# Editing a nanobody against a frog C-X-C motif chemokine

Target, a C-X-C motif chemokine from Neobatrachia: MMFFKAACATLTLFLLFTTAAEAMSLLRSATELRCQCVKLETKQISTKIMANIEVIPSGPHCKNVEVIITLKDGNKVCVDPSASWVERIIKLILERQQNEAEAV

Starting nanobody, numbered sequentially along the chain: QVQLVESGGGSVQAGGSLRLSCAASGSTSSISLMAWFRQAPGKGREGVAVILLSTYYTDAVKGRFTISQDNAKNTLYLQMNSLKPEDTAMYYCAASSGRIKIPFGGGGFNMDYWGQGTQVTVSS

A model of the two together, with the target as the first chain:
């Protein structure tokens, strides 16, 4: 029964394609809801209290580039990636000499 | 795994121009950051320019150097105009994948991948 088996295989492939398309649509919707930053801090943060800065590129989880600053107390703050004070911080880090850190 | 290969270095007289290229290969779809660094003889390696949120330059090169990227070819460029003898250095392409974390208590950018470098020599 070659024709029956071929018809079943064709139907199975069609169903797999349609379910994959539906899964891709749901993944896009879910990723837009998964941005880590809900609100942005608008006030400039002193570098004295900063521990690190994280840059999360746009991707499947979030269409926006996200910039998150971890403070020395462990709290995290989301900031506007286009803010001039954020740009100045990135420039200052770029200008530092690349010394291999001996201890982590 | 990402491999970076620089090209376009050479010797020029002061005031001249060079264009550096960096070809990325391997798992390039995961690259989130590309940058140029340089190291002059007897000095530590320093940043030159980075493409991240926008383009960023050190004061030493701003207005003279232009960083650009061809995403389709996974190629990073550095156009260097009005070259000065103090621009003499080994120039390195660097890249990072995924989330970028920069400690304020440490050095500069921690890059995941480095090229072998291309020499730029500017004579007076």
């Amino acid at each position: 029964m070659m024709f029956f088996k071929a018809a079943c295989a064709t139907l199975t492939l069609f169903l797999l394609f349609t379910t994959a398309a539906e899964a891709m649509s749901l993944l896009r919707s879910a990723t837009e809801l998964r941005c880590q930053c809900v609100k942005l801090e608008t006030k400039q943060i002193s570098t004295k209290i900063m521990a690190n800065i994280e840059v999360i590129p746009s991707g499947p989880h979030c269409k926006n580039v996200e910039v998150i600053i971890t403070l020395k107390d462990g709290n995290k703050v989301c900031v506007d990636p286009s803010a001039s004070w954020v740009e100045r911080i990135i420039k200052l880090i770029l200008e530092r000499q690349q010394n291999e850190a001996e201890a982590v | 795994q990402v491999q970076l290969v620089e090209s376009g270095g050479g010797s020029v007289q002061a005031g001249g121009s060079l264009r550096l290229s960096c070809a990325a290969s391997g798992s390039t779809s995961s690259i989130s950051l590309m940058a140029w660094f340089r190291q002059a003889p007897g000095k530590g390696r320093e940043g030159v320019a980075v493409i991240l949120l926008s383009t960023y330059y050190t004061d030493a090169v701003k207005g003279r150097f232009t960083i650009s990227q061809d995403n389709a070819k996974n190629t990073l460029y550095l156009q260097m105009n009005s070259l000065k003898p103090e621009d003499t250095a080994m120039y390195y392409c660097a890249a990072s994948s995924g989330r970028i974390k920069i400690p304020f208590g440490g050095g500069g950018f921690n890059m995941d991948y480095w090229g072998q470098g291309t020499q730029v020599t500017v004579s007076s």

Every structure and every effect on binding described here is a computed prediction, not a measurement.

## Design 1: Lys101Thr

What happens when a long, positive side chain in the binder's CDR3 becomes short and neutral?

Prediction: The edit is expected to be harmless, and the starting design remains the running best. Lys101 lies against the target's strand at Asn52 and Glu54, whereas threonine only grazes Ile53 and Glu54. The lysine's charge appears dispensable.

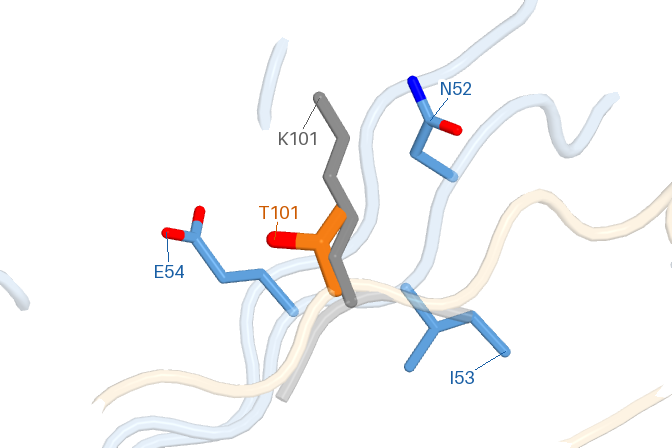
Lys101Thr near target Asn52, Ile53 and Glu54, with the old side chain gray, the new one orange and target residues blue. These views use one predicted model apiece and draw its polar contacts as dashes; the text follows the consensus of the predictions, so the two can differ.

## Design 2: Ile100Val + Lys101Tyr

How does CDR3 fare with a smaller hydrophobic residue followed by an aromatic one?

Prediction: The pair is predicted to be tolerated, with no gain, and is not kept. Val100 preserves the backbone hydrogen bond to target Val55, which needs no particular side chain. Tyr101 gives up contact with target Asn52 but hydrogen-bonds to Glu54.

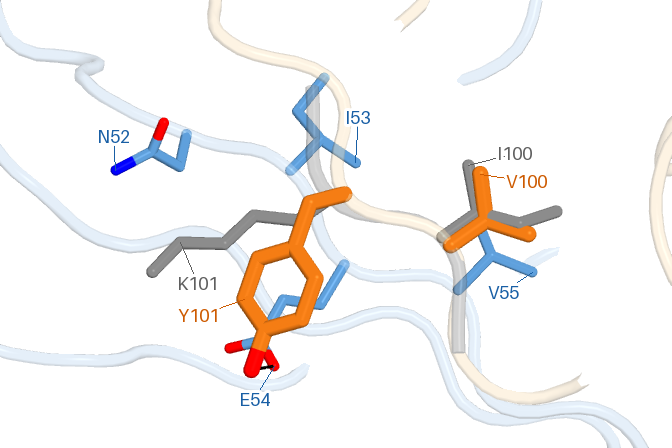
Ile100Val + Lys101Tyr beside target Asn52, Ile53, Glu54 and Val55.

## Design 3: Tyr56Leu + Arg99Asn

What follows from removing a ring in CDR2 and a charge in CDR3?

Prediction: Modelled binding holds level, so the running best stands. Leu56 meets the target's helix at Glu87 and Ile90, as tyrosine does. Asn99 loses arginine's hydrogen bond to target Gln36 and replaces its salt bridge to Glu54 with a hydrogen bond. Binder Ser54 gains a hydrogen bond to target Glu87, which may compensate.

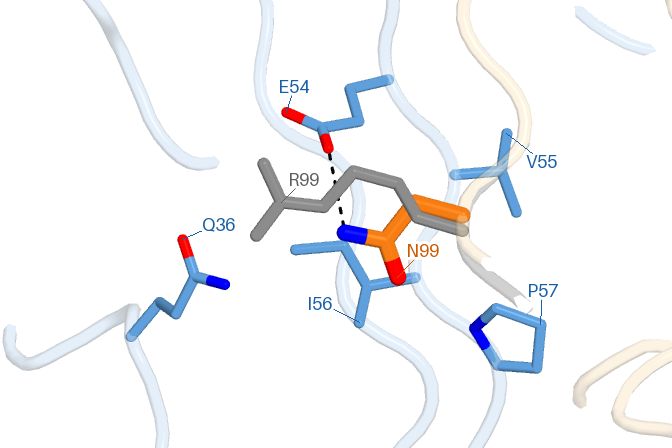
Arg99Asn with target Gln36, Glu54, Val55, Ile56 and Pro57.

## Design 4: Gly106Glu

What does an acidic side chain do in CDR3's run of glycines?

Prediction: It is expected to be harmless but adds nothing, and is set aside. The backbone of Gly106 hydrogen-bonds to target Arg96, while glutamate finds no lasting partner. That bond seems expendable.

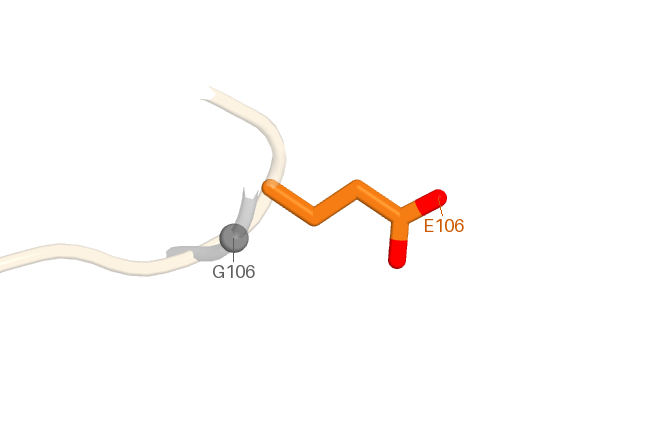
Gly106Glu, with no target residue near enough to be drawn.

## Design 5: Leu53Phe

How does a larger hydrophobic side chain fare in CDR2?

Prediction: Phenylalanine is predicted to be tolerated, without displacing the running best. Leu53 rests on a nonpolar patch formed by target Val65, Val67, Pro81 and Ile90. The ring keeps only Val65 and Pro81, so the extra bulk buys no extra reach.

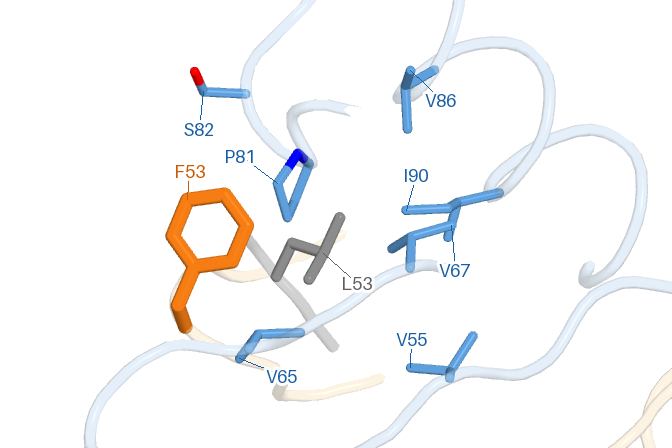
Leu53Phe among target Val55, Val65, Val67, Pro81 and Ile90.

## Design 6: Ser32Asn + Phe104Ile

What comes of a larger polar residue in CDR1 and a branched replacement for a CDR3 ring?

Prediction: Together they leave expected binding about where it was, and neither is kept. Asn32 touches target Pro57 just as serine does. Ile104 loses the ring's contacts with the target's helix at Ile89 and Ile93. It still lies along Met50 to Ile53 and keeps the backbone hydrogen bonds to Ala51 and Arg96.

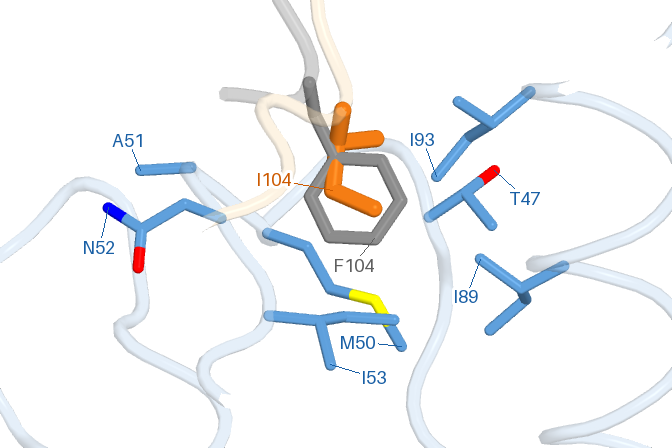
Phe104Ile with target Met50, Ala51, Asn52, Ile53, Ile89 and Ile93.

## Design 7: Gly107Arg

What if a CDR3 glycine takes on a long, positive side chain?

Prediction: The edit is computed to be harmless, and the running best stays. Arg107 leans on target Glu100 and hydrogen-bonds to its backbone. Binder positions 106 and 107 both lose their bonds to target Arg96, so gains and losses may cancel.

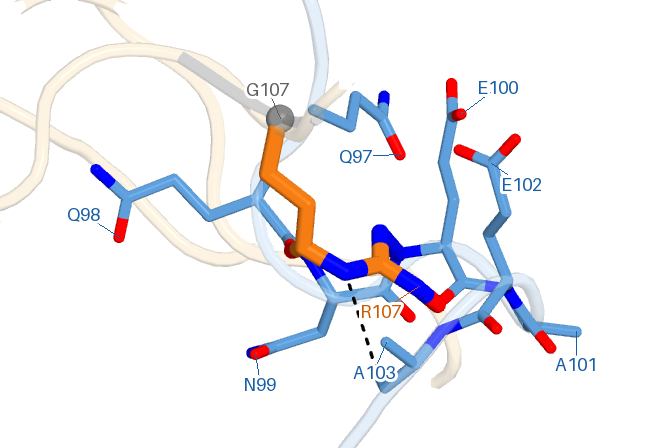
Gly107Arg beside the target stretch from Gln97 to Ala103.

## Design 8: Leu53Asn + Gly108Pro

How do a polar residue in CDR2 and a rigid one in CDR3 combine?

Prediction: The combination is predicted to be tolerated but no better, and is dropped. Asn53 retains target Val65 and Pro81 and loses Val67 and Ile90, while binder Leu52 picks up Ile90. Position 53 thus seems not to require a hydrophobic residue. Gly108 skims target Ile93, Arg96 and Gln98, and proline skims only Gln98.

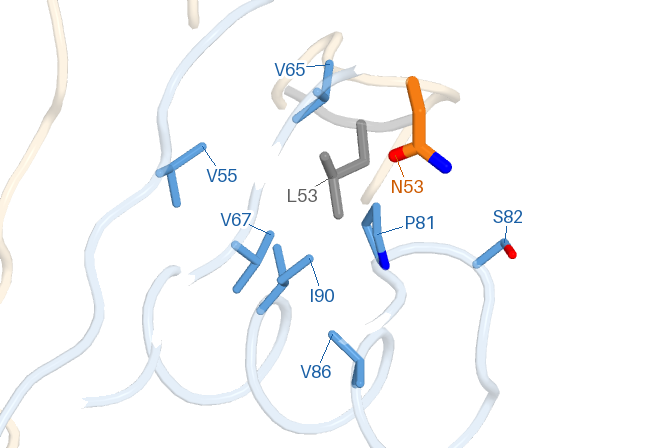
Leu53Asn among target Val55, Val65, Val67, Pro81 and Ile90.

## Design 9: Gly98Arg + Pro103Ile

What happens when a glycine and a proline in CDR3 both give way to larger residues?

Prediction: This pair is expected to be harmful and is discarded. Gly98 sits just off target Val55 and Pro57, and Pro103 just off Ala51, Asn52 and Arg96. The edited binder cannot be placed reliably, so its contacts offer no explanation. Both original residues may help shape the loop.

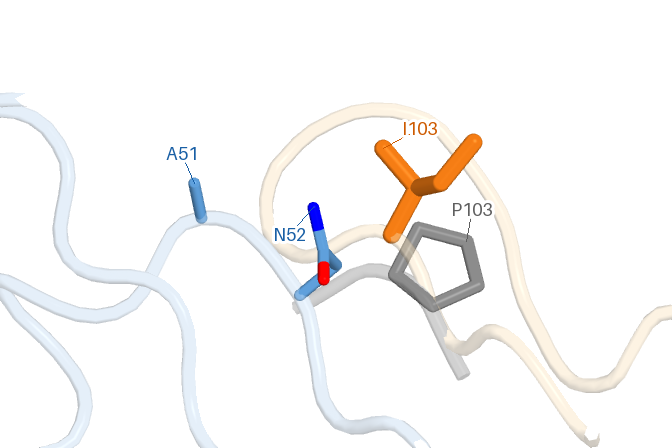
Pro103Ile near target Ala51 and Asn52.

## Design 10: Leu52Phe + Gly108Glu

What do a ring in CDR2 and an acid in CDR3 bring?

Prediction: The result is predicted to be damaging, so the starting design is still the running best. Phe52 keeps target Val55 and adds Ile90, but neighboring Leu53 loses Val67 and Ile90. Glu108 makes no stable contact, and framework Arg45 loses its backbone bond to target Gln98. Either edit could be responsible.

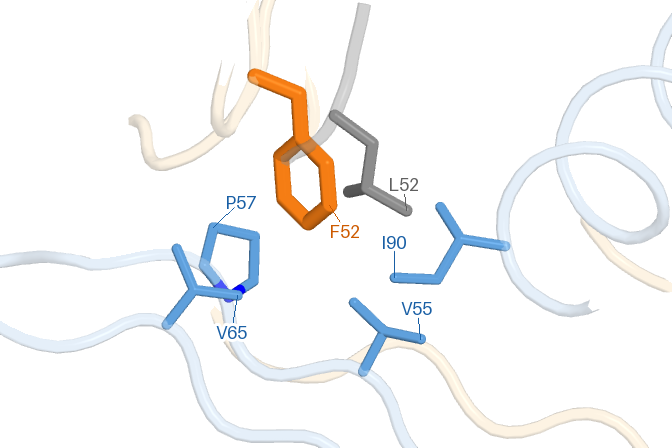
Leu52Phe with target Val55, Pro57, Val65 and Ile90.

## Design 11: Thr58Tyr + Ile102Leu

What is the effect of a larger side chain in CDR2 and a differently branched one in CDR3?

Prediction: The pair is predicted to be highly advantageous and becomes the running best. Thr58 touches the target's helix at Leu94 and Glu95, whereas Tyr58 spans Leu94 and Gln98 and hydrogen-bonds to the Leu94 backbone. Leu102 keeps the backbone bond to target Ile53 and the contacts with Ile53 and Ile93, and now reaches Ile90.

In the binder's framework, Gly47 replaces Arg45 as a backbone partner for target Gln98. A closer fit to the helix plausibly explains the gain, though neither edit can be credited alone.

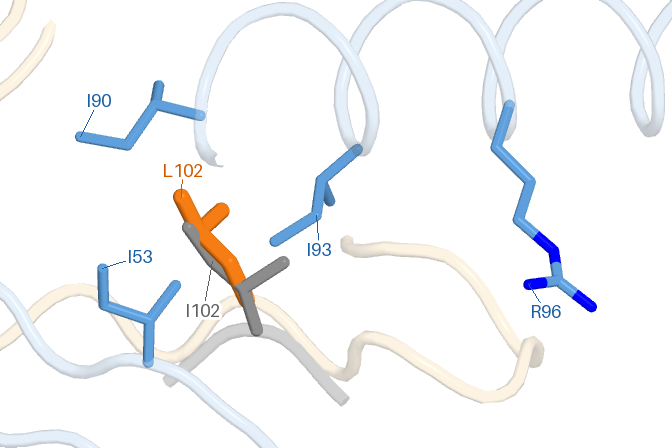
Ile102Leu with target Ile53, Ile90, Ile93 and Arg96.

## Design 12: Gly105Arg + Gly107Ile

How does CDR3 respond when two glycines acquire bulky side chains?

Prediction: Both are expected to be tolerated, with no improvement, so Design 11 remains the running best. The glycines make only glancing contacts, Gly105 with target Ala51 and Arg96 and Gly107 with Glu100. Arg105 brings a positive charge near target Arg96, and Ile107 has no consistent partner. This stretch seems forgiving.

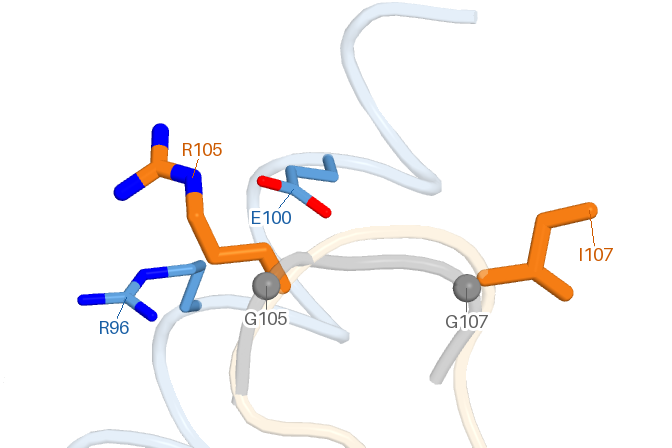
Gly105Arg + Gly107Ile near target Arg96 and Glu100.

## Design 13: Tyr58Asp + Leu102His

What if the two recently edited positions receive an acid and a polar ring?

Prediction: The change is computed to be severely damaging and is rejected. Tyr58 covers target Leu94 and Gln98, and Leu102 nestles among Ile53, Ile90 and Ile93. No dependable arrangement emerges for the edited complex. Both replacements probably suit these largely nonpolar surfaces poorly, but their effects cannot be separated.

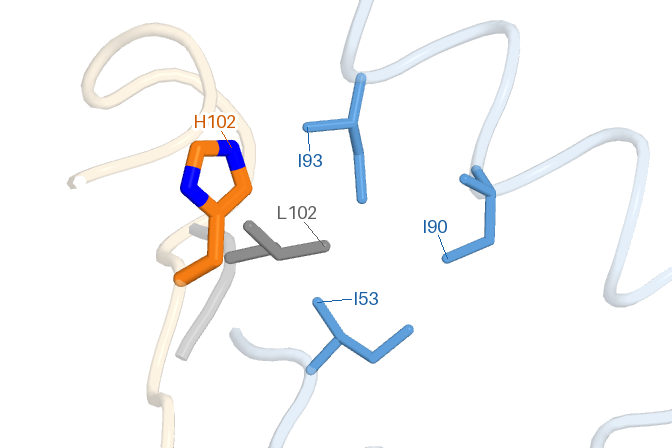
Leu102His with target Ile53, Ile90 and Ile93.

## Design 14: Phe109Met

How does a flexible hydrophobic chain compare with a ring late in CDR3?

Prediction: Methionine is expected to be harmless, and the running best is unchanged. Phe109 lies against target Leu94 and Gln97, while Met109 retains only Leu94. Aromatic character appears optional here.

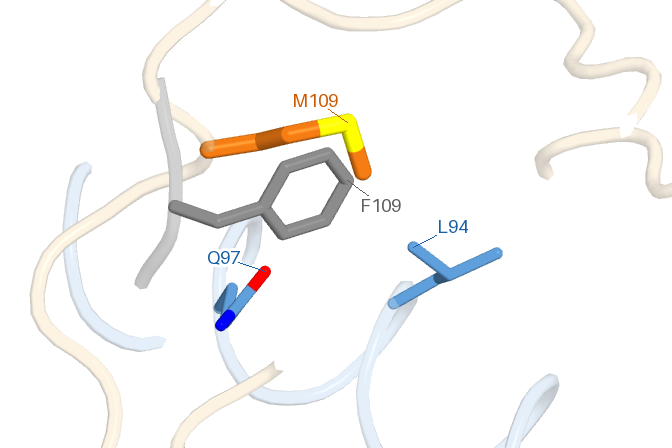
Phe109Met beside target Leu94 and Gln97.

## Design 15: Pro103Asp + Phe104Ile

What happens when adjacent CDR3 residues become acidic and branched?

Prediction: These edits are predicted to be helpful, and they join the running best. Asp103, like proline, only brushes target Ala51, Asn52 and Ile93. Ile104 trades contact with target Ile89 for Ala51, keeping Thr47, Met50, Ile93 and both backbone hydrogen bonds.

Such small shifts do not clearly explain the gain. Phe104Ile was part of a neutral pair in Design 6, so the benefit may depend on Asp103 or on the edits carried from Design 11.

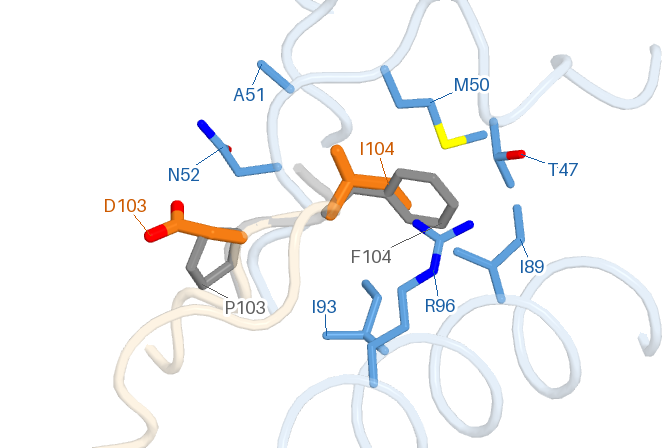
Pro103Asp + Phe104Ile with target Thr47, Met50, Ala51, Asn52, Ile89, Ile93 and Arg96.

## Design 16: Tyr56Phe + Gly98Asp

What follows from removing a hydroxyl in CDR2 and adding an acid to CDR3?

Prediction: The pair is expected to be very harmful, leaving Design 15 as the running best. Phe56 keeps tyrosine's contacts with target Lys91 and Leu94 and adds Glu95. Asp98 stays at the fringe of target Val55 and Pro57, and framework Gly47 loses its bond to target Gln98.

These changes hardly account for so large a drop. Design 9 also replaced Gly98 and suffered, which suggests the loop needs glycine there, though neither design isolates it.

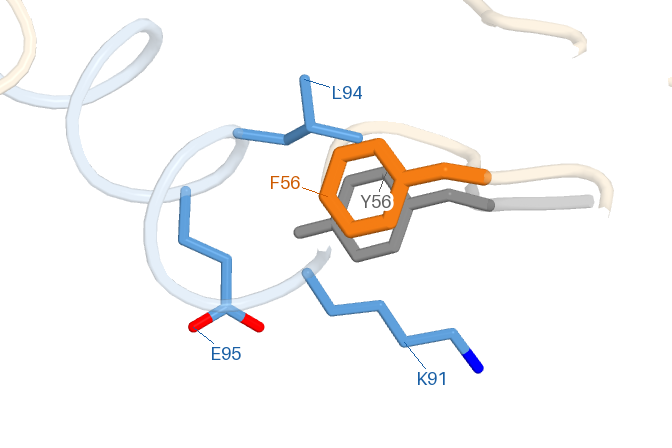
Tyr56Phe beside target Lys91, Leu94 and Glu95.

## Design 17: Lys101Thr

How does this CDR3 edit behave in the current background?

Prediction: Once again it is predicted to be tolerated, and it is not adopted. Threonine now matches lysine's contacts with target Asn52 and Glu54, supporting the view that this position needs no positive charge.

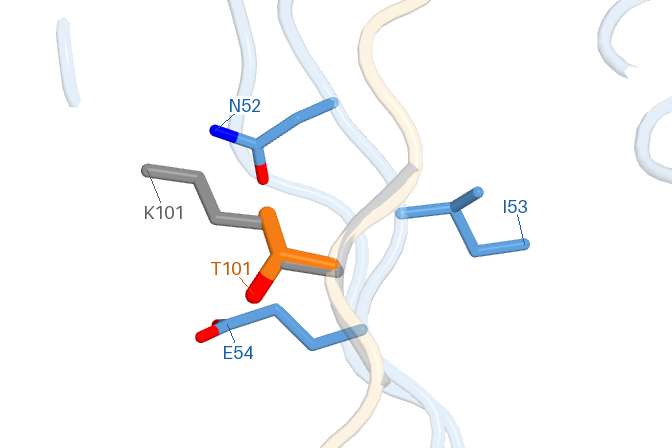
Lys101Thr with target Asn52, Ile53 and Glu54.

## Design 18: Ser54Glu + Tyr58Arg

What do two new charges do in CDR2?

Prediction: They are computed to be strongly damaging and are not kept. Ser54 grazes target Glu87, while the binder's new glutamate settles on no partner. Arg58 forms a salt bridge with target Glu95 but abandons tyrosine's hold on Leu94 and Gln98. Binder Gly47 also loses target Gln98, and Leu102 loses Ile90.

New salt bridges, including one from binder Asp59 to target Lys91, apparently cannot repay these losses. Repulsion between the new glutamate and target Glu87 may contribute too.

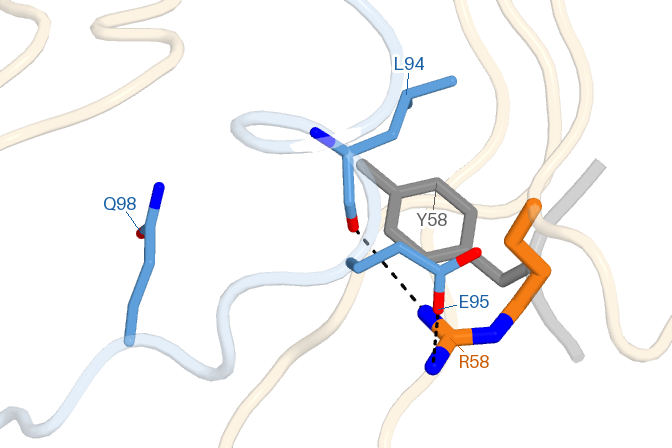
Tyr58Arg near target Leu94, Glu95 and Gln98.

## Design 19: Gly108Pro

What does a CDR3 proline do when introduced on its own?

Prediction: It is predicted to be advantageous and becomes the running best. Gly108 only skims target Gln97, whereas the backbone of Pro108 hydrogen-bonds to it. Proline may steady the glycine-rich loop in a suitable shape. The same edit brought no net gain in Design 8, where it came with Leu53Asn on the starting sequence.

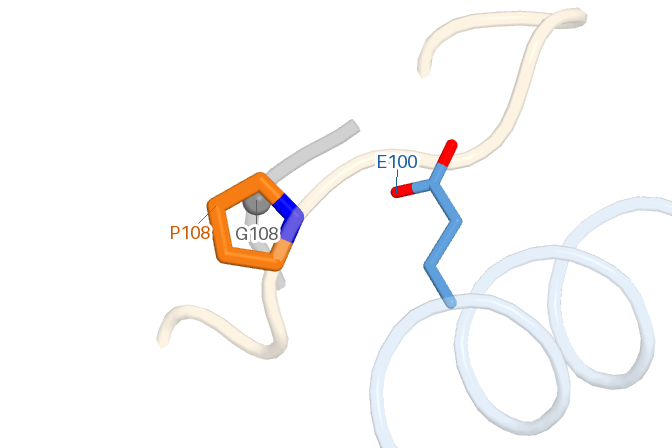
Gly108Pro near target Glu100.

## The best design overall

Design 19 carries Thr58Tyr + Ile102Leu + Pro103Asp + Phe104Ile + Gly108Pro. It is predicted to bind far better than the starting nanobody, and its interface is modelled with confidence.

Its sequence: QVQLVESGGGSVQAGGSLRLSCAASGSTSSISLMAWFRQAPGKGREGVAVILLSTYYYDAVKGRFTISQDNAKNTLYLQMNSLKPEDTAMYYCAASSGRIKLDIGGGPFNMDYWGQGTQVTVSS

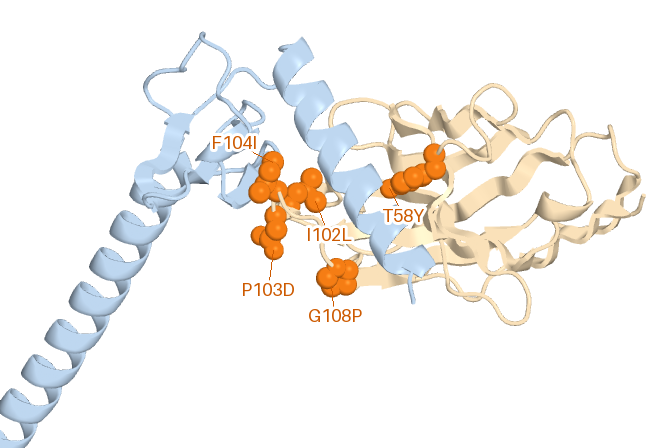
The whole final complex, with the target pale blue, the binder pale orange and side chains that differ from the start as orange spheres.

## What this target wants from a binder

The predictions favor a binder that grips both a strand and a helix of the target. Binder positions 100, 102 and 104 pair through their backbones with target Val55, Ile53 and Ala51. Hydrophobic side chains suit these positions, particularly leucine at 102, among target Ile53, Ile90 and Ile93. Isoleucine at 104 does well alongside aspartate at 103.

Along the helix, the predictions favor tyrosine at binder position 58, covering target Leu94 and Gln98, and proline at 108, bonded to target Gln97. Binder positions 53, 101, 105 to 107 and 109 accept the replacements tried with little predicted change.

The changes to avoid are charged residues at binder position 58, histidine at 102 and replacement of Gly98. Leu52Phe + Gly108Glu and Ser54Glu also warrant caution. All these warnings come from paired edits, so the blame is inferred. Overall, the predictions favor close nonpolar packing and backbone hydrogen bonds over added salt bridges.